Researcher: The target is a FUZ/MON1/HPS1 first Longin domain-containing protein from a Candidatus Helarchaeota archaeon. Its site combines a largely hydrophobic helical face with an adjoining strand and loops.

The target sequence is MDKITEVWIIENSGLCLFNHAIESKIDEILFSGFLSGIRTFLEEIGEKKLERLELGHSKLIFYNLDEFGLFIVLKSPKKTKDKYLEKKINEVTNKFVNLYGDQLLEHQKKKMPYNTEDFKDFRKTLEDDIFKENIEKNISSWLKSI

The starting minibinder is SPARRRRIRRAYARFRGQITRQVLRLVEQAGDDDPDYYIRFDRPDPEDAPVYRELDAAFNRNLRRAVRRRRRRRR

This is the structural model for those sequences.
Amino acid sequence: MDKITEVWIIENSGLCLFNHAIESKIDEILFSGFLSGIRTFLEEIGEKKLERLELGHSKLIFYNLDEFGLFIVLKSPKKTKDKYLEKKINEVTNKFVNLYGDQLLEHQKKKMPYNTEDFKDFRKTLEDDIFKENIEKNISSWLKSI
Amino acid sequence: SPARRRRIRRAYARFRGQITRQVLRLVEQAGDDDPDYYIRFDRPDPEDAPVYRELDAAFNRNLRRAVRRRRRRRR
């Protein structure tokens, strides 16, 4: 029930640096443009973070990485609990910054464009370190049901 | 603050059409006919709560109206 179906990491300009569909997929180009538009609106009103958007059958939660000119988005089924989403976006954010933070700062300081190839391996990190708990919970629940 | 509330309303007026159109394109791509669309903004300042409730209602009213209009044209 509580689960993540997609992960995005997006430049404030709207360029998608990383996308991983775990169970479903929204049109990547169209969606990143929409998210960039929402972020531009929030910046105009002095609001630096967009926490949550519900759209159709999906729920989206956002985290801004302003020091890197990026933001992270998680997509889930609408019924997923908000506290679960907040936990997961913090986990994804912390892992991403731990792995790539120095590299991201260097690119920002030198005003170099990001290269999407640099982040391809993050998919394995998400699967191994962050979403492994969902697999273990499913197995444990199944075993308890006997 | 009155000045902040005016700024928020002005920004909404500028972006309302664009955001609505972008949401409709996403809905069309997904093939989603669910009319219960919803945008919800997190509010870091309690003093802004009334204007955010107003904006949430206005966005969602516009979205529902636009979705119903598209459904009528497709049916």

Modeller: The binder's first helix lies along target Leu30, Phe34, Phe41 and Ile45, and its short strand meets target Leu53. All structures and binding effects here are computed, and none is an experimental finding.

Researcher: Changes are always in the binder, and the residues they contact are the target's. Take Ile8 to Leu, Asp32 to Gln and Phe59 to Leu. Ile8 rests on Ile45, Asp32 grazes His57, and Phe59 meets Phe41. Improvement or regression?

Modeller: A predicted regression, with no reliable bound arrangement. Reshaping hydrophobic side chains may spoil their fit, but the cause is unresolved.

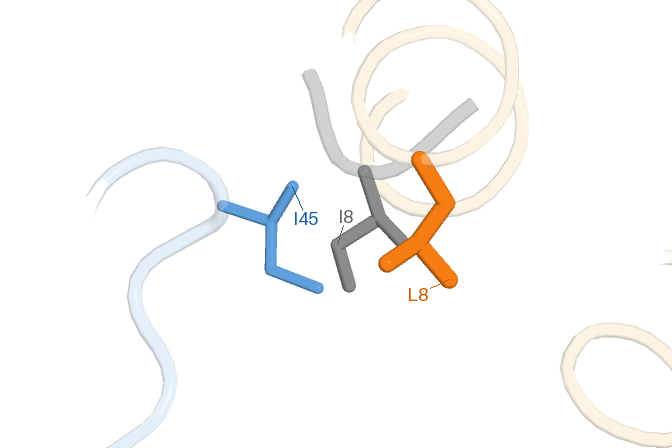
Ile8 to Leu beside target Ile45, with the old side chain gray, the new orange and target residues blue. Only one of the repeated predictions is pictured each time, with dashes for its possible hydrogen bonds; the text counts only contacts that most of the models share.

Researcher: Consider Leu26 to Ile, Asp42 to His and Pro44 to Asp. Leu26 touches Leu30, Phe31 and Phe34, Asp42 brushes Glu51, and Pro44 meets Glu47. Is affinity gained or lost?

Modeller: It is predicted to gain, and this becomes the working design. Binder Ile26 also reaches target Ile26. His42 lies against Arg52, their backbones hydrogen-bonded, and Asp44 forms a salt bridge with that arginine. Better anchoring along the target strand may contribute.

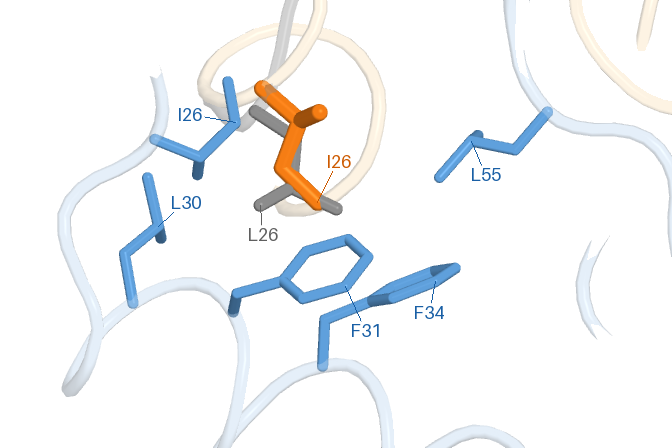
Leu26 to Ile with target Ile26, Leu30, Phe31, Phe34 and Leu55.

Researcher: How would you classify Ile8 to Ser, Asp32 to Ser and Arg43 to His? Ile8 covers Ile45, Asp32 skims His57, and Arg43 bridges to Glu47 and Glu51.

Modeller: Strongly affinity-reducing in the prediction, with no dependable placement. Serine offers little hydrophobic surface, and mostly neutral histidine is a poor partner for acids; either could matter.

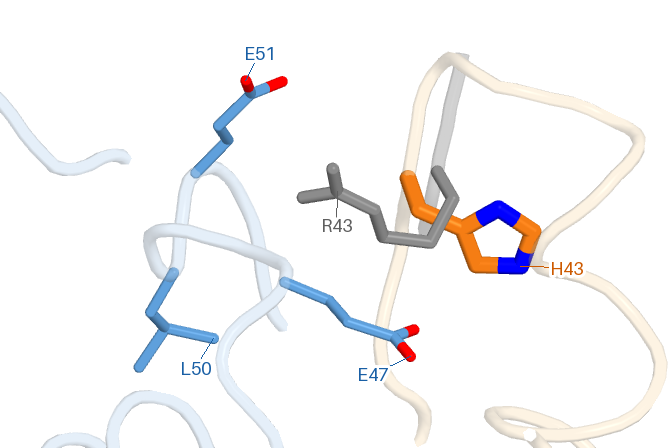
Arg43 to His with target Glu47, Leu50 and Glu51.

Researcher: Arg4 bonds to Ile45's backbone and Glu47, Arg7 grazes Glu44 and Ile45, and Val23 touches Phe34 and Leu55. What do Arg4 to Tyr, Arg7 to Pro and Val23 to Gln do to the complex's strength?

Modeller: Nothing notable is predicted, so they are not kept. Tyr4 has no lasting contact, Pro7 just brushes Ile45, and Gln23 retains only Phe34. New contacts from binder Asp36 to His57 and binder Ile39 to Phe34 may compensate.

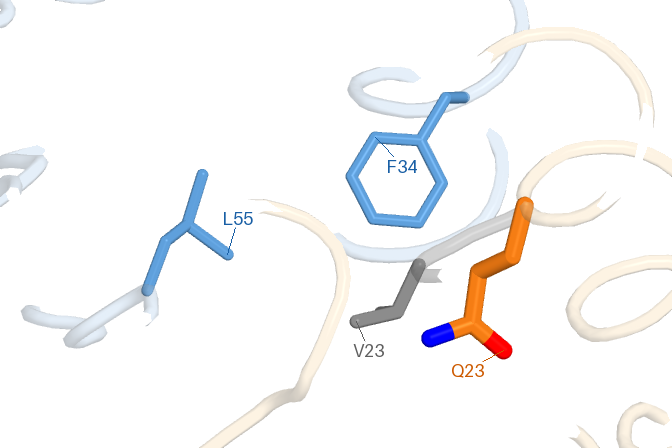
Val23 to Gln with target Phe34 and Leu55.

Researcher: How would His42 to Trp and Leu55 to His affect the interaction? His42 pairs with Arg52, and binder Leu55, in the second helix, touches target Phe41.

Modeller: They are expected to weaken it greatly, leaving the binding mode uncertain. Tryptophan may crowd the strand, or polar histidine may suit the hydrophobic patch poorly.

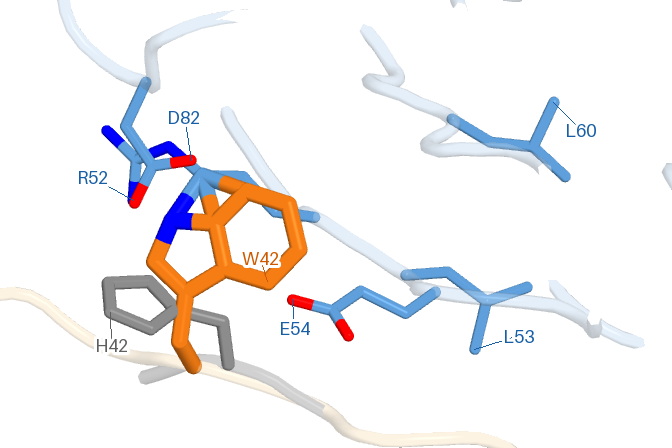
His42 to Trp with target Arg52, Leu53, Glu54, Leu60 and Asp82.

Researcher: What would you anticipate from Gln22 to Phe and Arg40 to Val? Gln22 touches Phe34 and bonds to Gly33's backbone; Arg40 holds Glu54 by backbone pairing and a salt bridge.

Modeller: A steep predicted decline, without a trustworthy complex. Neither replacement can make the old side chain's polar bond, which may explain it.

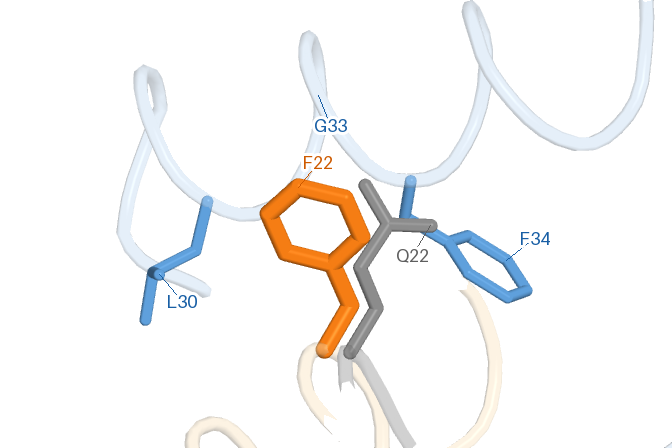
Gln22 to Phe with target Leu30, Gly33 and Phe34.

Researcher: Arg25 rests on Leu30, and His42 pairs with Arg52. Are Arg25 to Glu and His42 to Asp an improvement or a regression?

Modeller: A modelled regression. Glu25 still touches Leu30, and Asp42 touches Arg52 but loses the backbone bond. It also sits near target Asp82, suggesting repulsion between acids.

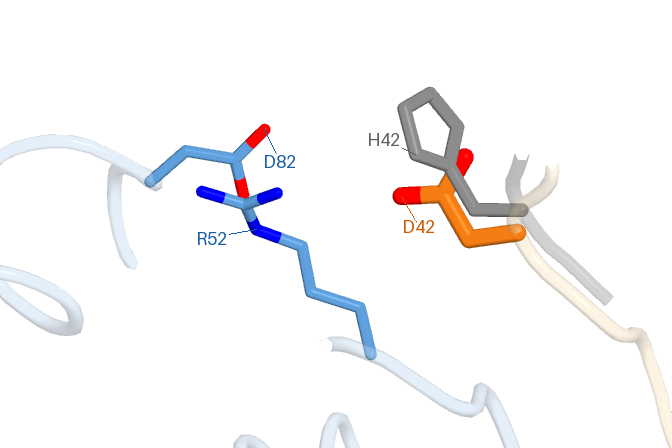
His42 to Asp with target Arg52 and Asp82.

Researcher: Do Ile19 to Val, Ile26 to Leu and Arg43 to Tyr gain or lose affinity? Ile19 touches Ile38 and Phe41, Ile26 sits in the patch around Phe31, and Arg43 bridges to Glu47 and Glu51.

Modeller: They are predicted to lose it. Leu26 keeps the same partners, but shorter Val19 misses Phe41 and Tyr43 finds no stable partner. Thinner packing and lost charge pairing are both plausible causes.

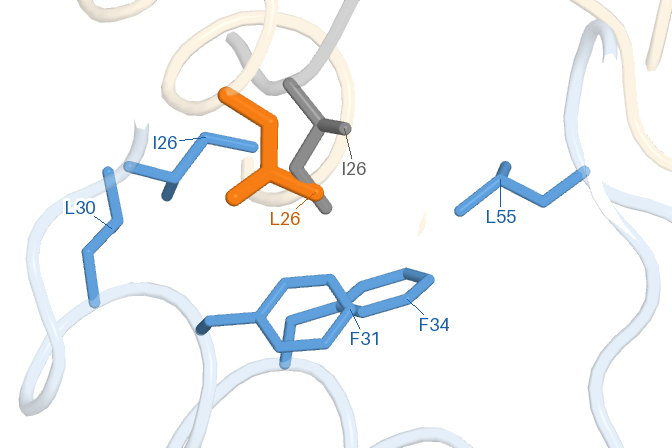
Ile26 to Leu with target Ile26, Leu30, Phe31, Phe34 and Leu55.

Researcher: Classify Gln18 to Asn, Arg25 to Val and Tyr38 to Glu. Gln18 skims Gly37, Arg25 touches Leu30, and Tyr38 pairs with Gly56 through the backbone.

Modeller: Sharply affinity-reducing, as computed, with no convincing placement. The contacts don't explain it, though asparagine and valine both favor helices less than the residues they replace.

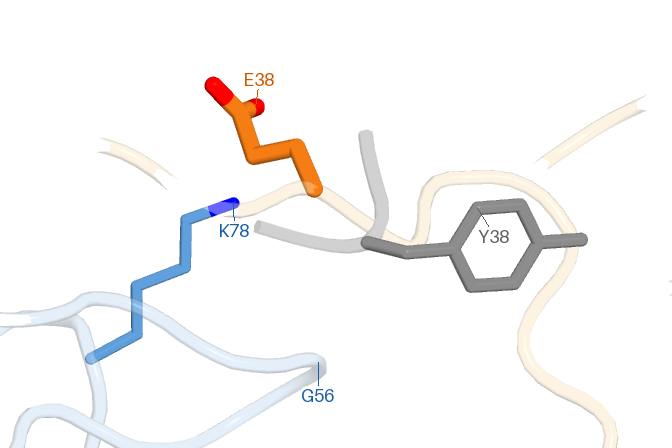
Tyr38 to Glu with target Gly56 and Lys78.

Researcher: Gln29 touches Ile26 and bonds to Asp27's backbone, Tyr38 pairs with Gly56, and Arg43 bridges to Glu47 and Glu51. What do Gln29 to Trp, Tyr38 to Phe and Arg43 to Asn do to the complex?

Modeller: Nothing notable in the prediction, so the working design stands. Trp29 spreads over Lys25, Ile26, Asp27 and Leu30, while Phe38 keeps the backbone bond and reaches Lys78. That packing may offset the salt bridges Asn43 gives up.

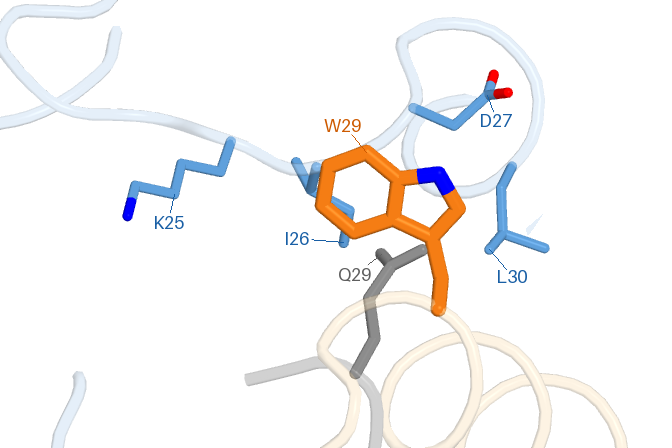
Gln29 to Trp with target Lys25, Ile26, Asp27 and Leu30.

Researcher: How would Phe15 to Arg, Arg25 to His and Asp44 to Glu affect the interaction? Phe15 lies across Thr40, Phe41 and Glu44, Arg25 meets Leu30, and Asp44 bridges to Arg52.

Modeller: They are predicted to weaken it severely, and no reliable arrangement emerges. Putting a charge against target Phe41 is one likely cost.

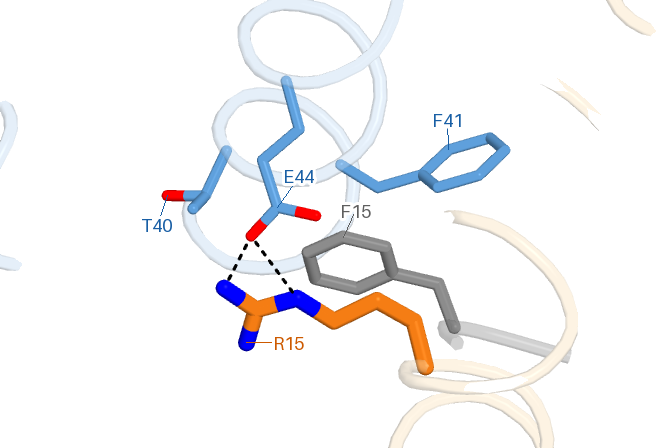
Phe15 to Arg with target Thr40, Phe41 and Glu44.

Researcher: What do you anticipate from Phe15 to Leu, Gln22 to Arg and Asp48 to Ser? Phe15 covers Thr40, Phe41 and Glu44, Gln22 meets Gly33 and Phe34, and Asp48 sits near the like-charged Glu47.

Modeller: A large predicted decline, with the placement in doubt. Any relief of repulsion seems outweighed, perhaps by losing the aromatic ring or fitting a long arginine against the target helix.

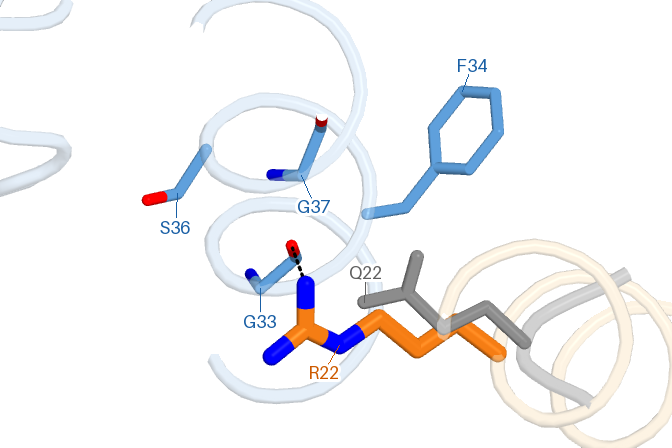
Gln22 to Arg with target Gly33, Phe34, Ser36 and Gly37.

Researcher: Tyr38 and His42 pair with the backbones of Gly56 and Arg52, respectively. Are Tyr38 to Arg and His42 to Arg an improvement or a regression?

Modeller: A predicted improvement, and both enter the working design. The backbone bonds persist, and Arg42 adds salt bridges to Glu54 and Asp82. These probably outweigh its closeness to the positive Lys59.

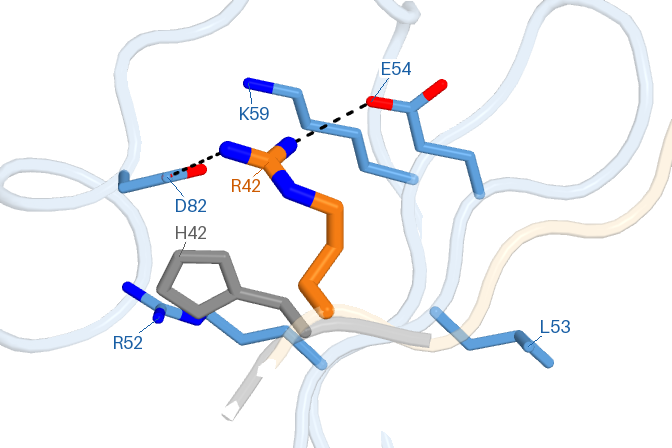
His42 to Arg with target Arg52, Leu53, Glu54, Lys59 and Asp82.

Researcher: Do Arg25 to Gln, Arg38 to Tyr and Arg42 to His gain or lose affinity? Arg25 touches Leu30, Arg38 pairs with Gly56, and Arg42 pairs with Arg52 and bridges to Glu54 and Asp82.

Modeller: They gain predicted affinity, and all are carried forward. Tyr38 leans on Glu54, His42 hydrogen-bonds to it, and Gln25 stays on Leu30. Only Gln25 distinguishes this variant from the earlier working design with Tyr38 and His42, so it earns the credit over that design. A neutral side chain may suit the hydrophobic Leu30 better.

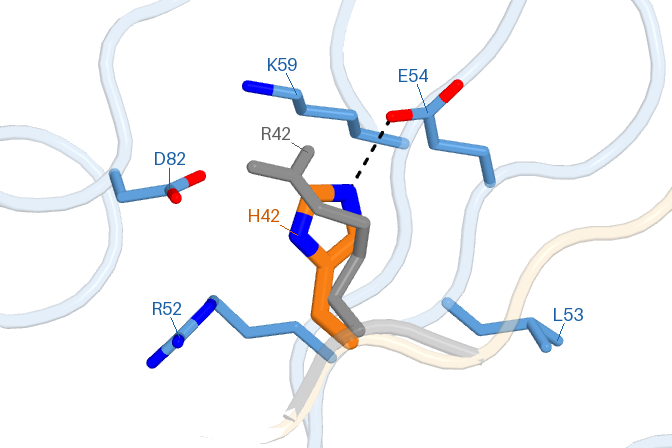
Arg42 to His with target Arg52, Leu53, Glu54, Lys59 and Asp82.

Researcher: Classify Phe15 to Leu, Val23 to Leu and Asp33 to Glu. Phe15 spans Thr40, Phe41 and Glu44, Val23 touches Phe34 and Leu55, and Asp33 has no regular partner.

Modeller: Strongly affinity-reducing in the model. Leu15 loses Glu44, Leu23 loses Leu55, and Glu33 only grazes His57. The nearby binder loop also sheds contacts with Gly56 and His57. Shape seems to matter as well as hydrophobicity.

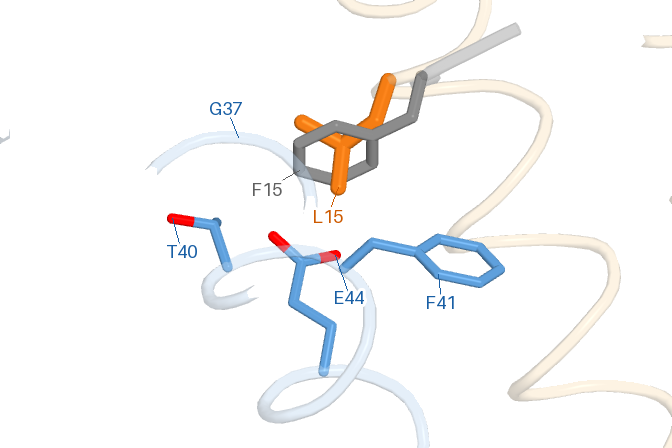
Phe15 to Leu with target Gly37, Thr40, Phe41 and Glu44.

Researcher: Arg7 now lies on Glu44 and Ile45, bonding to Glu44's backbone; Gln29 touches Ile26 and bonds to Asp27's backbone. What do Arg7 to Asp and Gln29 to Ala do to the complex's strength?

Modeller: They are predicted to weaken it. Asp7 makes no lasting contact, and Ala29 merely brushes Leu30. The first helix loses a hydrogen bond near each end, probably loosening its hold.

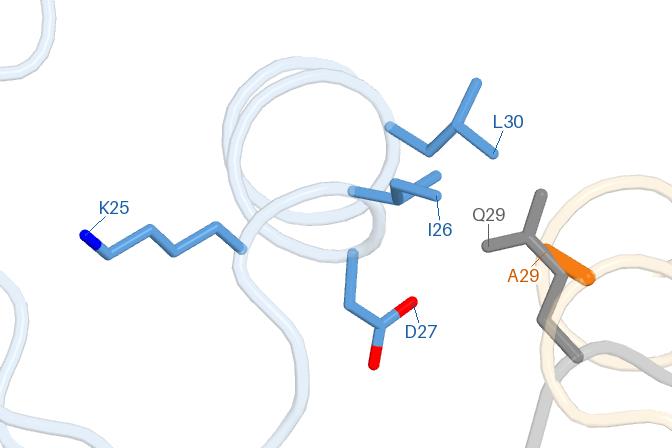
Gln29 to Ala with target Lys25, Ile26, Asp27 and Leu30.

Researcher: Which design is best overall?

Modeller: The working design, which differs from the start by Arg25 to Gln, Leu26 to Ile, Asp42 to His and Pro44 to Asp. Its predicted binding is far better, with a confidently modelled interface.

Its sequence is SPARRRRIRRAYARFRGQITRQVLQIVEQAGDDDPDYYIRFHRDDPEDAPVYRELDAAFNRNLRRAVRRRRRRRR

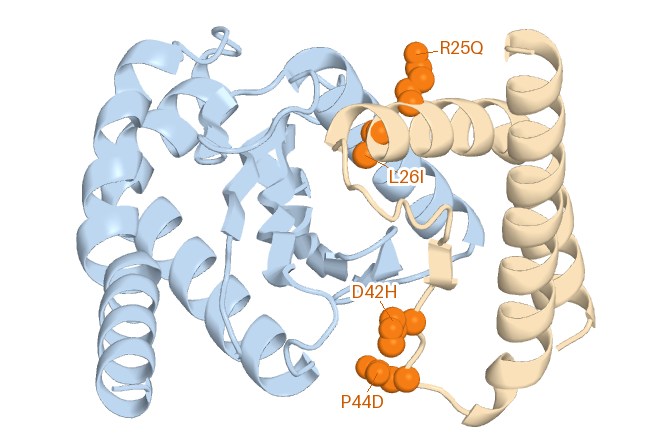
The final complex, target pale blue and binder pale orange, with side chains that differ from the start as orange spheres.

Researcher: What does this target want from a binder?

Modeller: The predictions favor close-fitting hydrophobic side chains along the target helix: binder Ile8 on Ile45, Phe15, Ile19, Leu55 and Phe59 around Phe41, and Val23 and Ile26 around Phe34. Glutamines at binder positions 22, 25 and 29 suit that patch's edge.

They also favor backbone pairing from binder positions 38, 40 and 42 to target Gly56, Glu54 and Arg52, with binder Ile39 and Phe41 packed against Leu53. Complementary charges complete the interface: binder Arg40 with Glu54, Arg43 with Glu47 and Glu51, and Asp44 with Arg52. Binder position 42 accommodates histidine or arginine.

Most changes come in groups, so individual warnings are tentative. The predictions argue against acid or tryptophan at binder position 42, replacing Phe15 or Gln22, and shrinking or adding polarity to the hydrophobic core of the interface.